# Binding the strands and loops of a bacterial WYL domain-containing protein

A site made largely of loops and short stretches of strand poses a mixed chemical problem. Its exposed backbone groups need hydrogen-bond partners once water is displaced, while its nonpolar side chains lie among charged ones that are costly to bury. Our target, a bacterial WYL domain-containing protein, presents such a site to a 67-residue minibinder. Nothing here has been assayed: all structures and effects on binding are a model's predictions.

Target sequence: MSIADAIRTRKLLQFSYDGHPRTVEPHTYGIDGKGHQALRAYQVRGGSESGEYVGWKLFHVAEMRGTAILNQGFTGPRNGYKKGDKAFARIMAEL

Starting binder: LLDLTGYDDVKTILLDKNGKPKSKKDIEILKNIDRSEYLIIYMAPGPYYKSKKKKYQWLMIYRKLKQ

The two are predicted to dock like this:
């Protein structure tokens, strides 16, 4: 199971990032302009010391820890999704 | 990647710096949890801390789906 598989099957991902638990809807996975793996995802839970962050974020895959593919899915792209996201030099998977 | 598609995501429990849940409610949840039905995964902050100075620890609790 891979990040690309989670995108293709529309499953949520859960991982640690920058000291916070994150549950996200993965949308675009690939290589950014500096050659690093990145994930554009819509965060639905986690993200601060006292509260929730809900919204878009570009995650650097090397900074993700304990990444899990969950049983829970999502129905489709969130508002603001850009097919062919220009943050990526190479897209390996997208919705 | 950890494949948890055989589990339901149940709860995240924040832990203090000593590894204890921050709320009494969460302590009771862990005390009564059936370890044969639930998977508990300890998560610590990664090696990268950027602008935030705080370090978080937490437990992720998943329930096994029955076949």
């Amino acid at each position: 199971m891979s990040i690309a598989d989670a995108i293709r099957t529309r499953k949520l991902l859960q991982f640690s990032y920058d000291g916070h638990p994150r549950t996200v809807e993965p949308h675009t996975y690939g290589i950014d302009g500096k050659g690093h793996q990145a994930l554009r995802a819509y965060q639905v839970r986690g993200g601060s010391e006292s509260g929730e962050y809900v919204g878009w974020k570009l995650f650097h895959v090397a900074e993700m820890r304990g990444t899990a593919i969950l049983n829970q899915g999502f129905t489709g792209p969130r508002n603001g999704y850009k097919k062919g996201d220009k943050a990526f030099a190479r897209i390996m998977a997208e919705l | 990647l950890l494949d948890l598609t055989g589990y339901d995501d149940v709860k995240t429990i924040l832990l203090d710096k000593n590894g204890k849940p921050k709320s009494k409610k969460d302590i009771e949840i862990l005390k009564n949890i059936d370890r044969s039905e639930y998977l508990i995964i300890y998560m610590a902050p990664g090696p990268y801390y950027k602008s935030k100075k705080k370090k978080y620890q937490w437990l992720m609790i998943y329930r096994k789906l029955k076949q």

At the start, the binder's N-terminal loop runs along target Thr67 to Asn71, joined to it by backbone hydrogen bonds. The binder's third strand lies across target Gln14, Ser16 and Gly19 to Pro21. Each mutant carries one substitution in the binder and is compared with the parent sequence, meaning the best design up to that point.

## The binder's flanking loop and first strand

Engineered into the parent sequence, Tyr56→Phe is predicted to preserve binding. The tyrosine touches target His20 and Glu49 and hydrogen-bonds to the latter's backbone. Phenylalanine, lacking the hydroxyl, keeps only the histidine contact, so the link to the glutamate appears dispensable. A tie leaves the parent sequence unchanged.

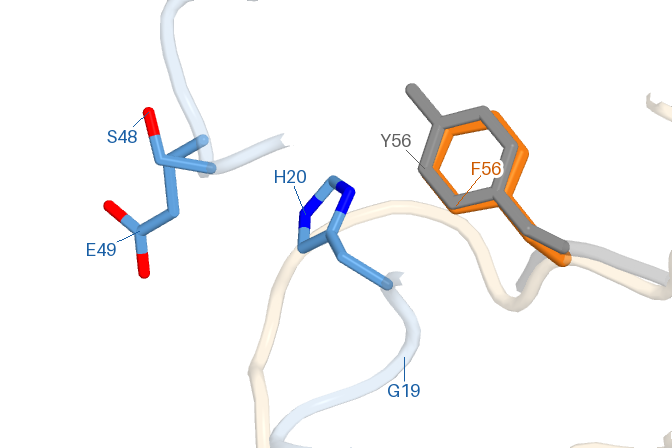
Tyr56→Phe near target His20 and Glu49, with the old side chain in gray, the new one in orange and target residues in blue. The close-ups each come from a single predicted structure, whose polar contacts are dashed; the text follows the consensus of the predictions, so the two can differ.

Tyr48→Glu is evaluated for its effect on binding, and the prediction is neutral. The tyrosine only grazes target Arg65, whereas glutamate forms a salt bridge with it; meanwhile binder Leu65 loses touch with target Asn71. An exposed ion pair often barely repays the cost of shedding water, which may apply here. Tyrosine stays.

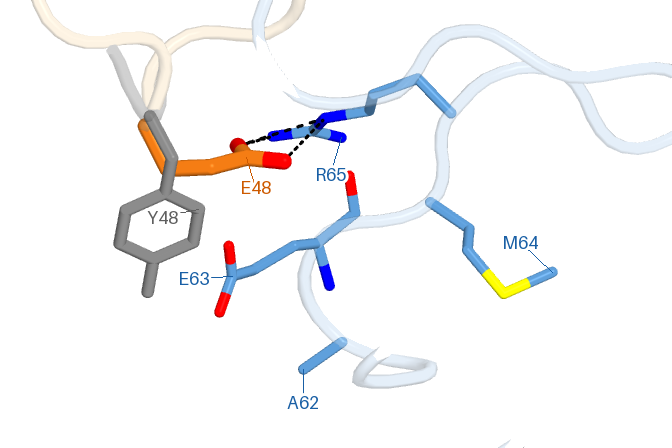
Tyr48→Glu beside target Ala62 to Arg65.

The modelled grip of the Asp9→Phe mutant on the target tightens. Aspartate's salt bridge to target Arg45 gives way to a phenylalanine that rests against target Gln14 and hydrogen-bonds through its backbone to target Gln72. These gains seem to outweigh losing both the ion pair and the backbone hydrogen bond between binder Thr5 and target Ile69. This mutant becomes the parent sequence.

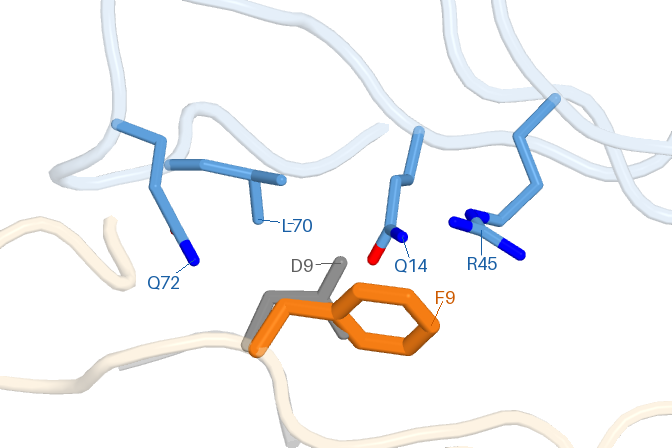
Asp9→Phe among target Gln14, Arg45, Leu70 and Gln72.

Tyr49→His makes predicted binding essentially no different. Tyrosine leans on target Asp18 and Gly19, while the smaller histidine finds no lasting contact. That packing apparently contributes little, and the substitution is not carried forward.

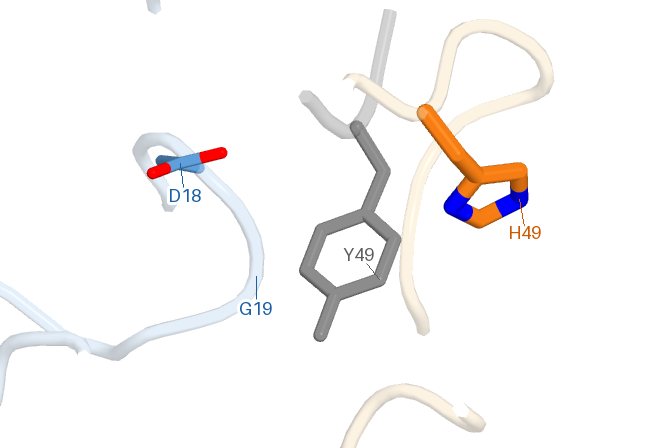
Tyr49→His next to target Asp18 and Gly19.

Built into the parent sequence, Tyr49→Arg is expected to preserve binding. Arginine also gives up the contacts with target Asp18 and Gly19, and forms no steady salt bridge with the aspartate. Placing an opposite charge nearby does not ensure pairing. The parent sequence keeps its tyrosine.

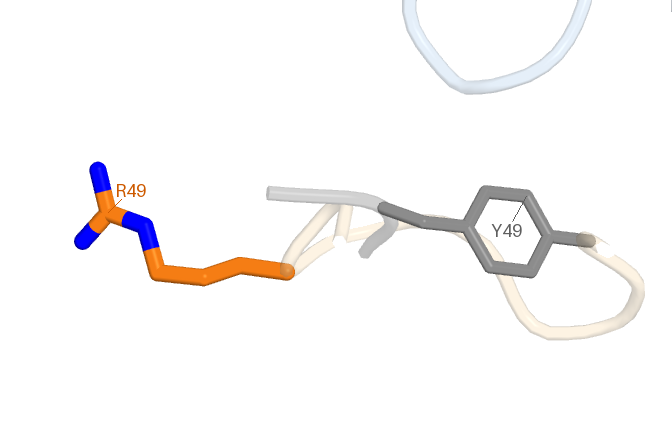
Tyr49→Arg, with the old binder laid onto the new pose and no target residue close enough to draw.

## The binder's N-terminal tip and sheet face

For Leu1→Tyr, the computed effect on binding is strongly unfavorable. Leucine nestles among target Ser2, Ile3, Thr67 and Ile69, where two separate stretches of the target chain meet. With tyrosine, the model cannot place the binder reliably. A rigid aromatic ring may be too bulky for this niche, though there are no dependable contacts to confirm it. The mutant is dropped.

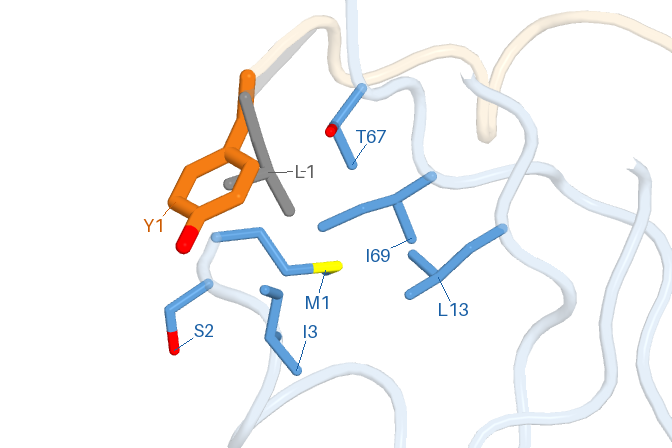
Leu1→Tyr with target Ser2, Ile3, Thr67 and Ile69.

The predicted grip of the Met43→Phe mutant tightens. Both side chains reach from the binder's second strand to target Ser16, so the contacts alone do not explain the gain. A flat ring may cover the surface better, with less flexibility to lose than methionine. Phe43 joins Phe9 in the parent sequence.

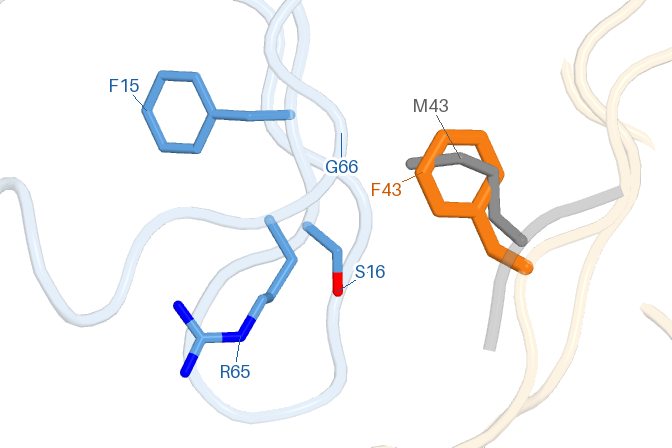
Met43→Phe near target Phe15, Ser16, Arg65 and Gly66.

Trp58→Tyr makes modelled binding weaker. From the binder's third strand, tryptophan spans target Ser16, Gly19, His20 and Pro21. Tyrosine retains the histidine and proline and hydrogen-bonds to the serine, but no longer reaches the glycine; binder Met60 also parts from target Gln14. The new hydrogen bond apparently cannot replace the indole's broad coverage, so tryptophan stays.

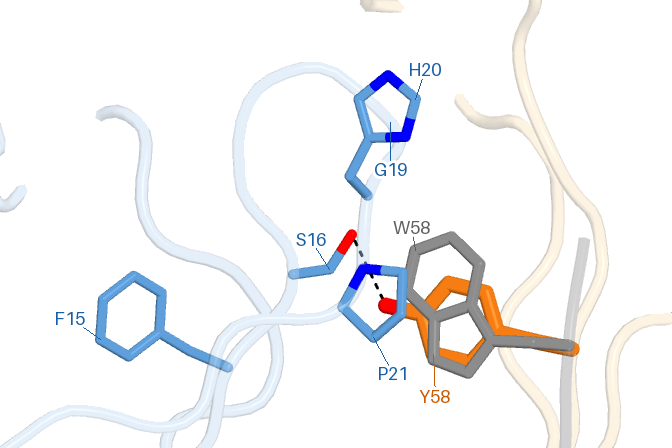
Trp58→Tyr with target Ser16, Gly19, His20 and Pro21.

Introduced into the parent sequence, Ile41→Arg is predicted to tighten binding. Isoleucine, on the second strand, has no persistent target contact, whereas arginine hydrogen-bonds to the backbone of target Gly66. Its length plausibly brings a donor within reach of an exposed carbonyl. Binder Lys55 also gains a salt bridge to target Asp18 and a hydrogen bond to that residue's backbone, so some benefit may be indirect. Arg41 is carried forward in the parent sequence.

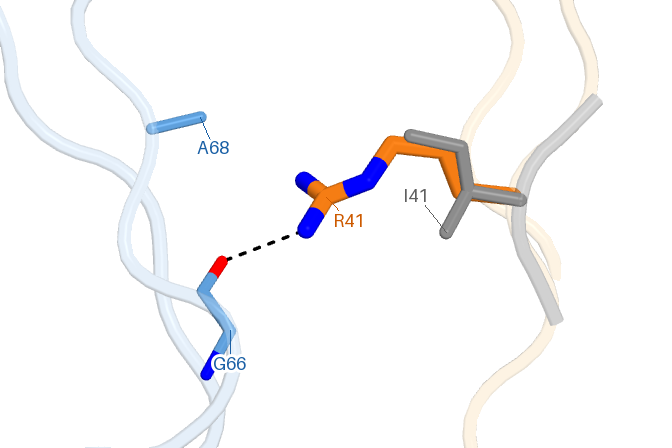
Ile41→Arg beside target Gly66 and Ala68.

## The binder's N-terminal loop

Leu4→Ile is assessed for binding, and the model's call is unfavorable. Either residue touches target Ala68 and Leu70 and pairs its backbone with target Ile69, so the local contacts offer no explanation. Next door, binder Asp3 loses contact with target Met1. Branching closer to the backbone may subtly disturb the loop's fit. Leucine is retained.

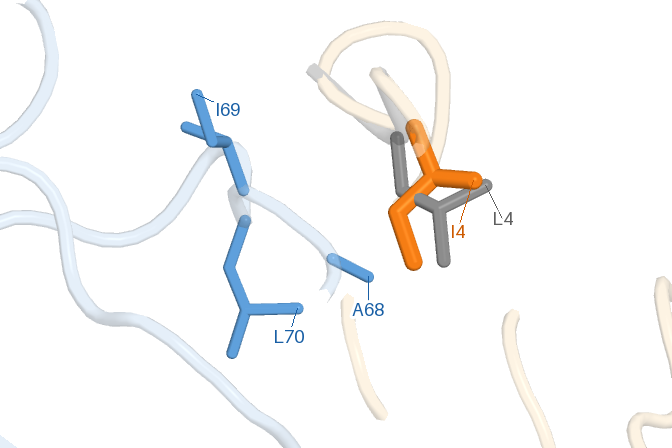
Leu4→Ile alongside target Ala68, Ile69 and Leu70.

The expected grip of the Thr5→Tyr mutant loosens greatly. Threonine lies against target Ile69 and Asn71, but the mutant yields no trustworthy bound arrangement. Perhaps the loop runs too close to the target to accommodate a large ring. The parent sequence stands.

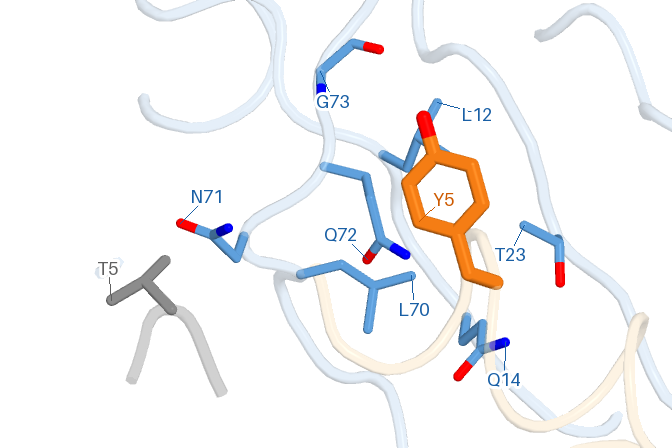
Thr5→Tyr, with the mutant laid onto the earlier design's pose, near target Gln14, Leu70, Asn71 and Gln72.

Leu1→Lys makes computed binding far weaker. Lysine still meets target Ser2, Ile3 and Thr67, but both it and binder Thr5 lose contact with target Ile69. A long, positively charged side chain may sit poorly in this niche, and the substitution is discarded.

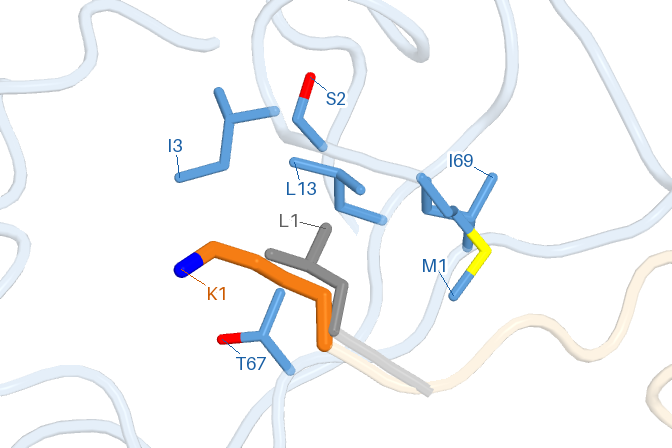
Leu1→Lys among target Ser2, Ile3, Thr67 and Ile69.

Placed in the parent sequence, Asp3→Glu preserves binding in the model. The longer acid keeps its contact with target Met1 and adds a hydrogen bond to that residue's backbone, while binder Thr5 slips off target Ile69. These changes may cancel, or each may be minor. Aspartate remains.

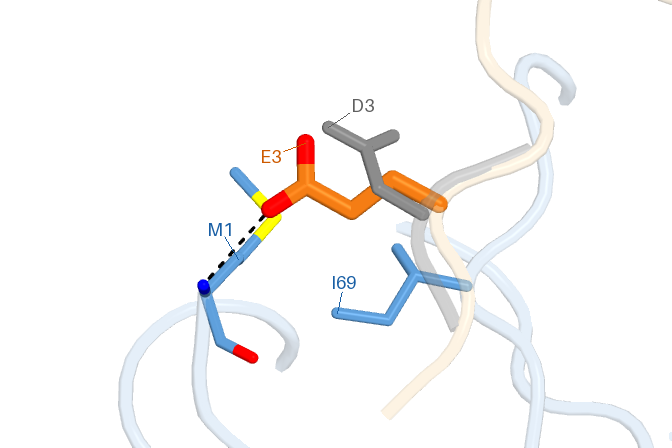
Asp3→Glu near target Met1 and Ile69.

## The surfaces around target His20 and Ile69

For Lys54→Leu, the predicted effect on binding is strongly unfavorable. In the current parent sequence, this loop lysine hydrogen-bonds through its backbone to target His20; with leucine, the binder's placement becomes uncertain. Leucine has the same backbone groups, so that contact does not explain the loss. A nonpolar side chain might change the loop's shape or remove a useful electrostatic attraction. Lysine stays.

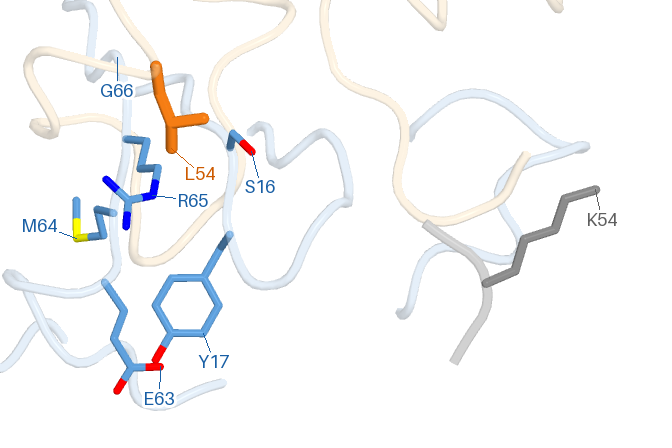
Lys54→Leu, with the mutant laid onto the earlier design's pose, near target Ser16, Tyr17 and Glu63 to Gly66.

The modelled grip of the Leu4→Trp mutant loosens sharply. Tryptophan maintains the backbone pairing with target Ile69 and touches target Ala68, but loses target Leu70. Farther away, binder Tyr49 leaves target Asp18 and Gly19, and binder Ser51 loses its hydrogen bond to that aspartate. The bulky ring may shift the whole binder. Together with the isoleucine result, this suggests a need for leucine's shape beyond mere hydrophobicity, and leucine is kept.

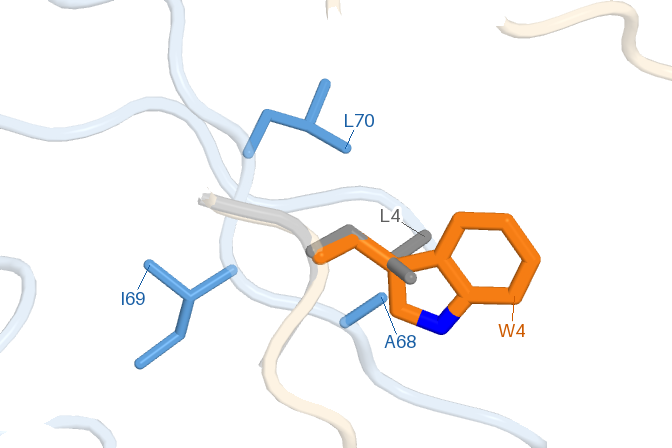
Leu4→Trp alongside target Ala68, Ile69 and Leu70.

Trp58→Leu makes predicted binding much weaker. Leucine reaches only target Pro21, giving up target Ser16, Gly19 and His20. Binder Leu4 also separates from target Leu70, and binder Lys55 loses its hydrogen bond to the backbone of target Asp18. Since tyrosine costs less than leucine, the penalty seems to grow as aromatic surface is removed. The mutant is set aside.

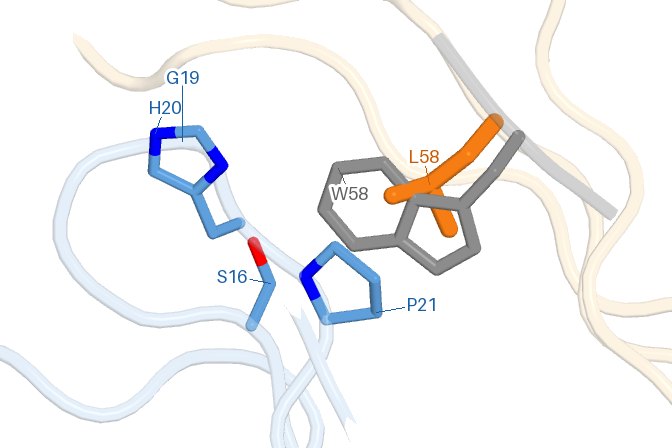
Trp58→Leu with target Ser16, Gly19, His20 and Pro21.

Engineered into the parent sequence, Leu1→Glu is expected to preserve binding. Like leucine, glutamate touches target Ser2, Ile3, Thr67 and Ile69. Binder Lys54 gains a salt bridge to target Glu49, and binder Lys55 and Tyr56 pick up target Gly19 and Ser48, respectively. Against this, binder Asp3 leaves target Met1 and binder Thr5 leaves target Ile69. The niche thus seems not to require a hydrophobic residue; size and the sign of the charge may distinguish glutamate from tyrosine and lysine. The parent sequence is unchanged.

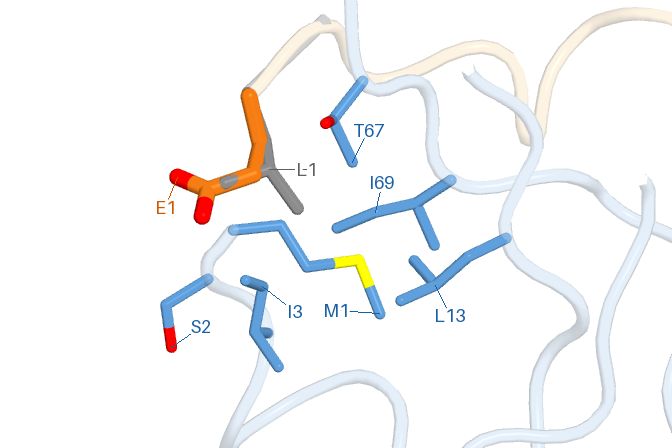
Leu1→Glu among target Ser2, Ile3, Thr67 and Ile69.

## The interface as a whole

The best design combines Asp9→Phe, Met43→Phe and Ile41→Arg. It is predicted to bind far better than the starting binder, with a confidently modelled interface.

Final binder: LLDLTGYDFVKTILLDKNGKPKSKKDIEILKNIDRSEYLIRYFAPGPYYKSKKKKYQWLMIYRKLKQ

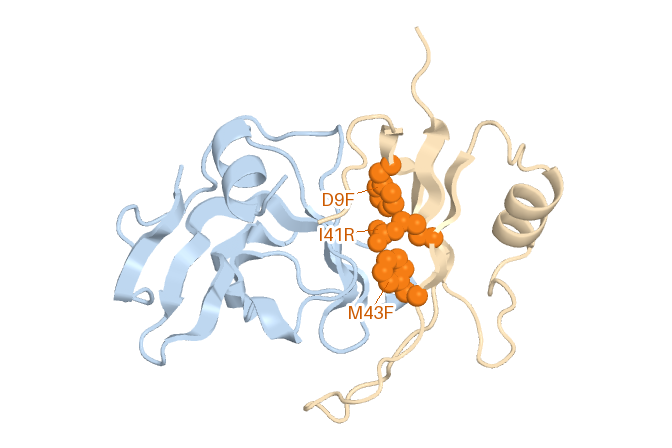
The final complex, with the target in pale blue, the binder in pale orange and the substituted side chains Phe9, Arg41 and Phe43 as orange spheres.

The predictions favor a binder whose N-terminal backbone pairs with target Thr67 and Ile69 through binder Leu2 and Leu4. Along that loop, they prefer leucine or glutamate at position 1, leucine at position 4 and compact threonine at position 5. On the binder's sheet, they favor broad aromatic surfaces: Trp58 across target Ser16 and Gly19 to Pro21, Phe43 against target Ser16, and Phe9 against target Gln14. They also favor binder Arg41, a long donor that reaches the backbone of target Gly66, and keeping binder Lys54.

The changes to avoid in the binder, according to the model, are large rings at positions 1, 4 and 5, lysine at 1, isoleucine at 4, leucine at 54 and smaller side chains at 58. Binder positions 3, 48, 49 and 56 tolerate the substitutions tried, but an added salt bridge or hydrogen bond among them brings no predicted gain.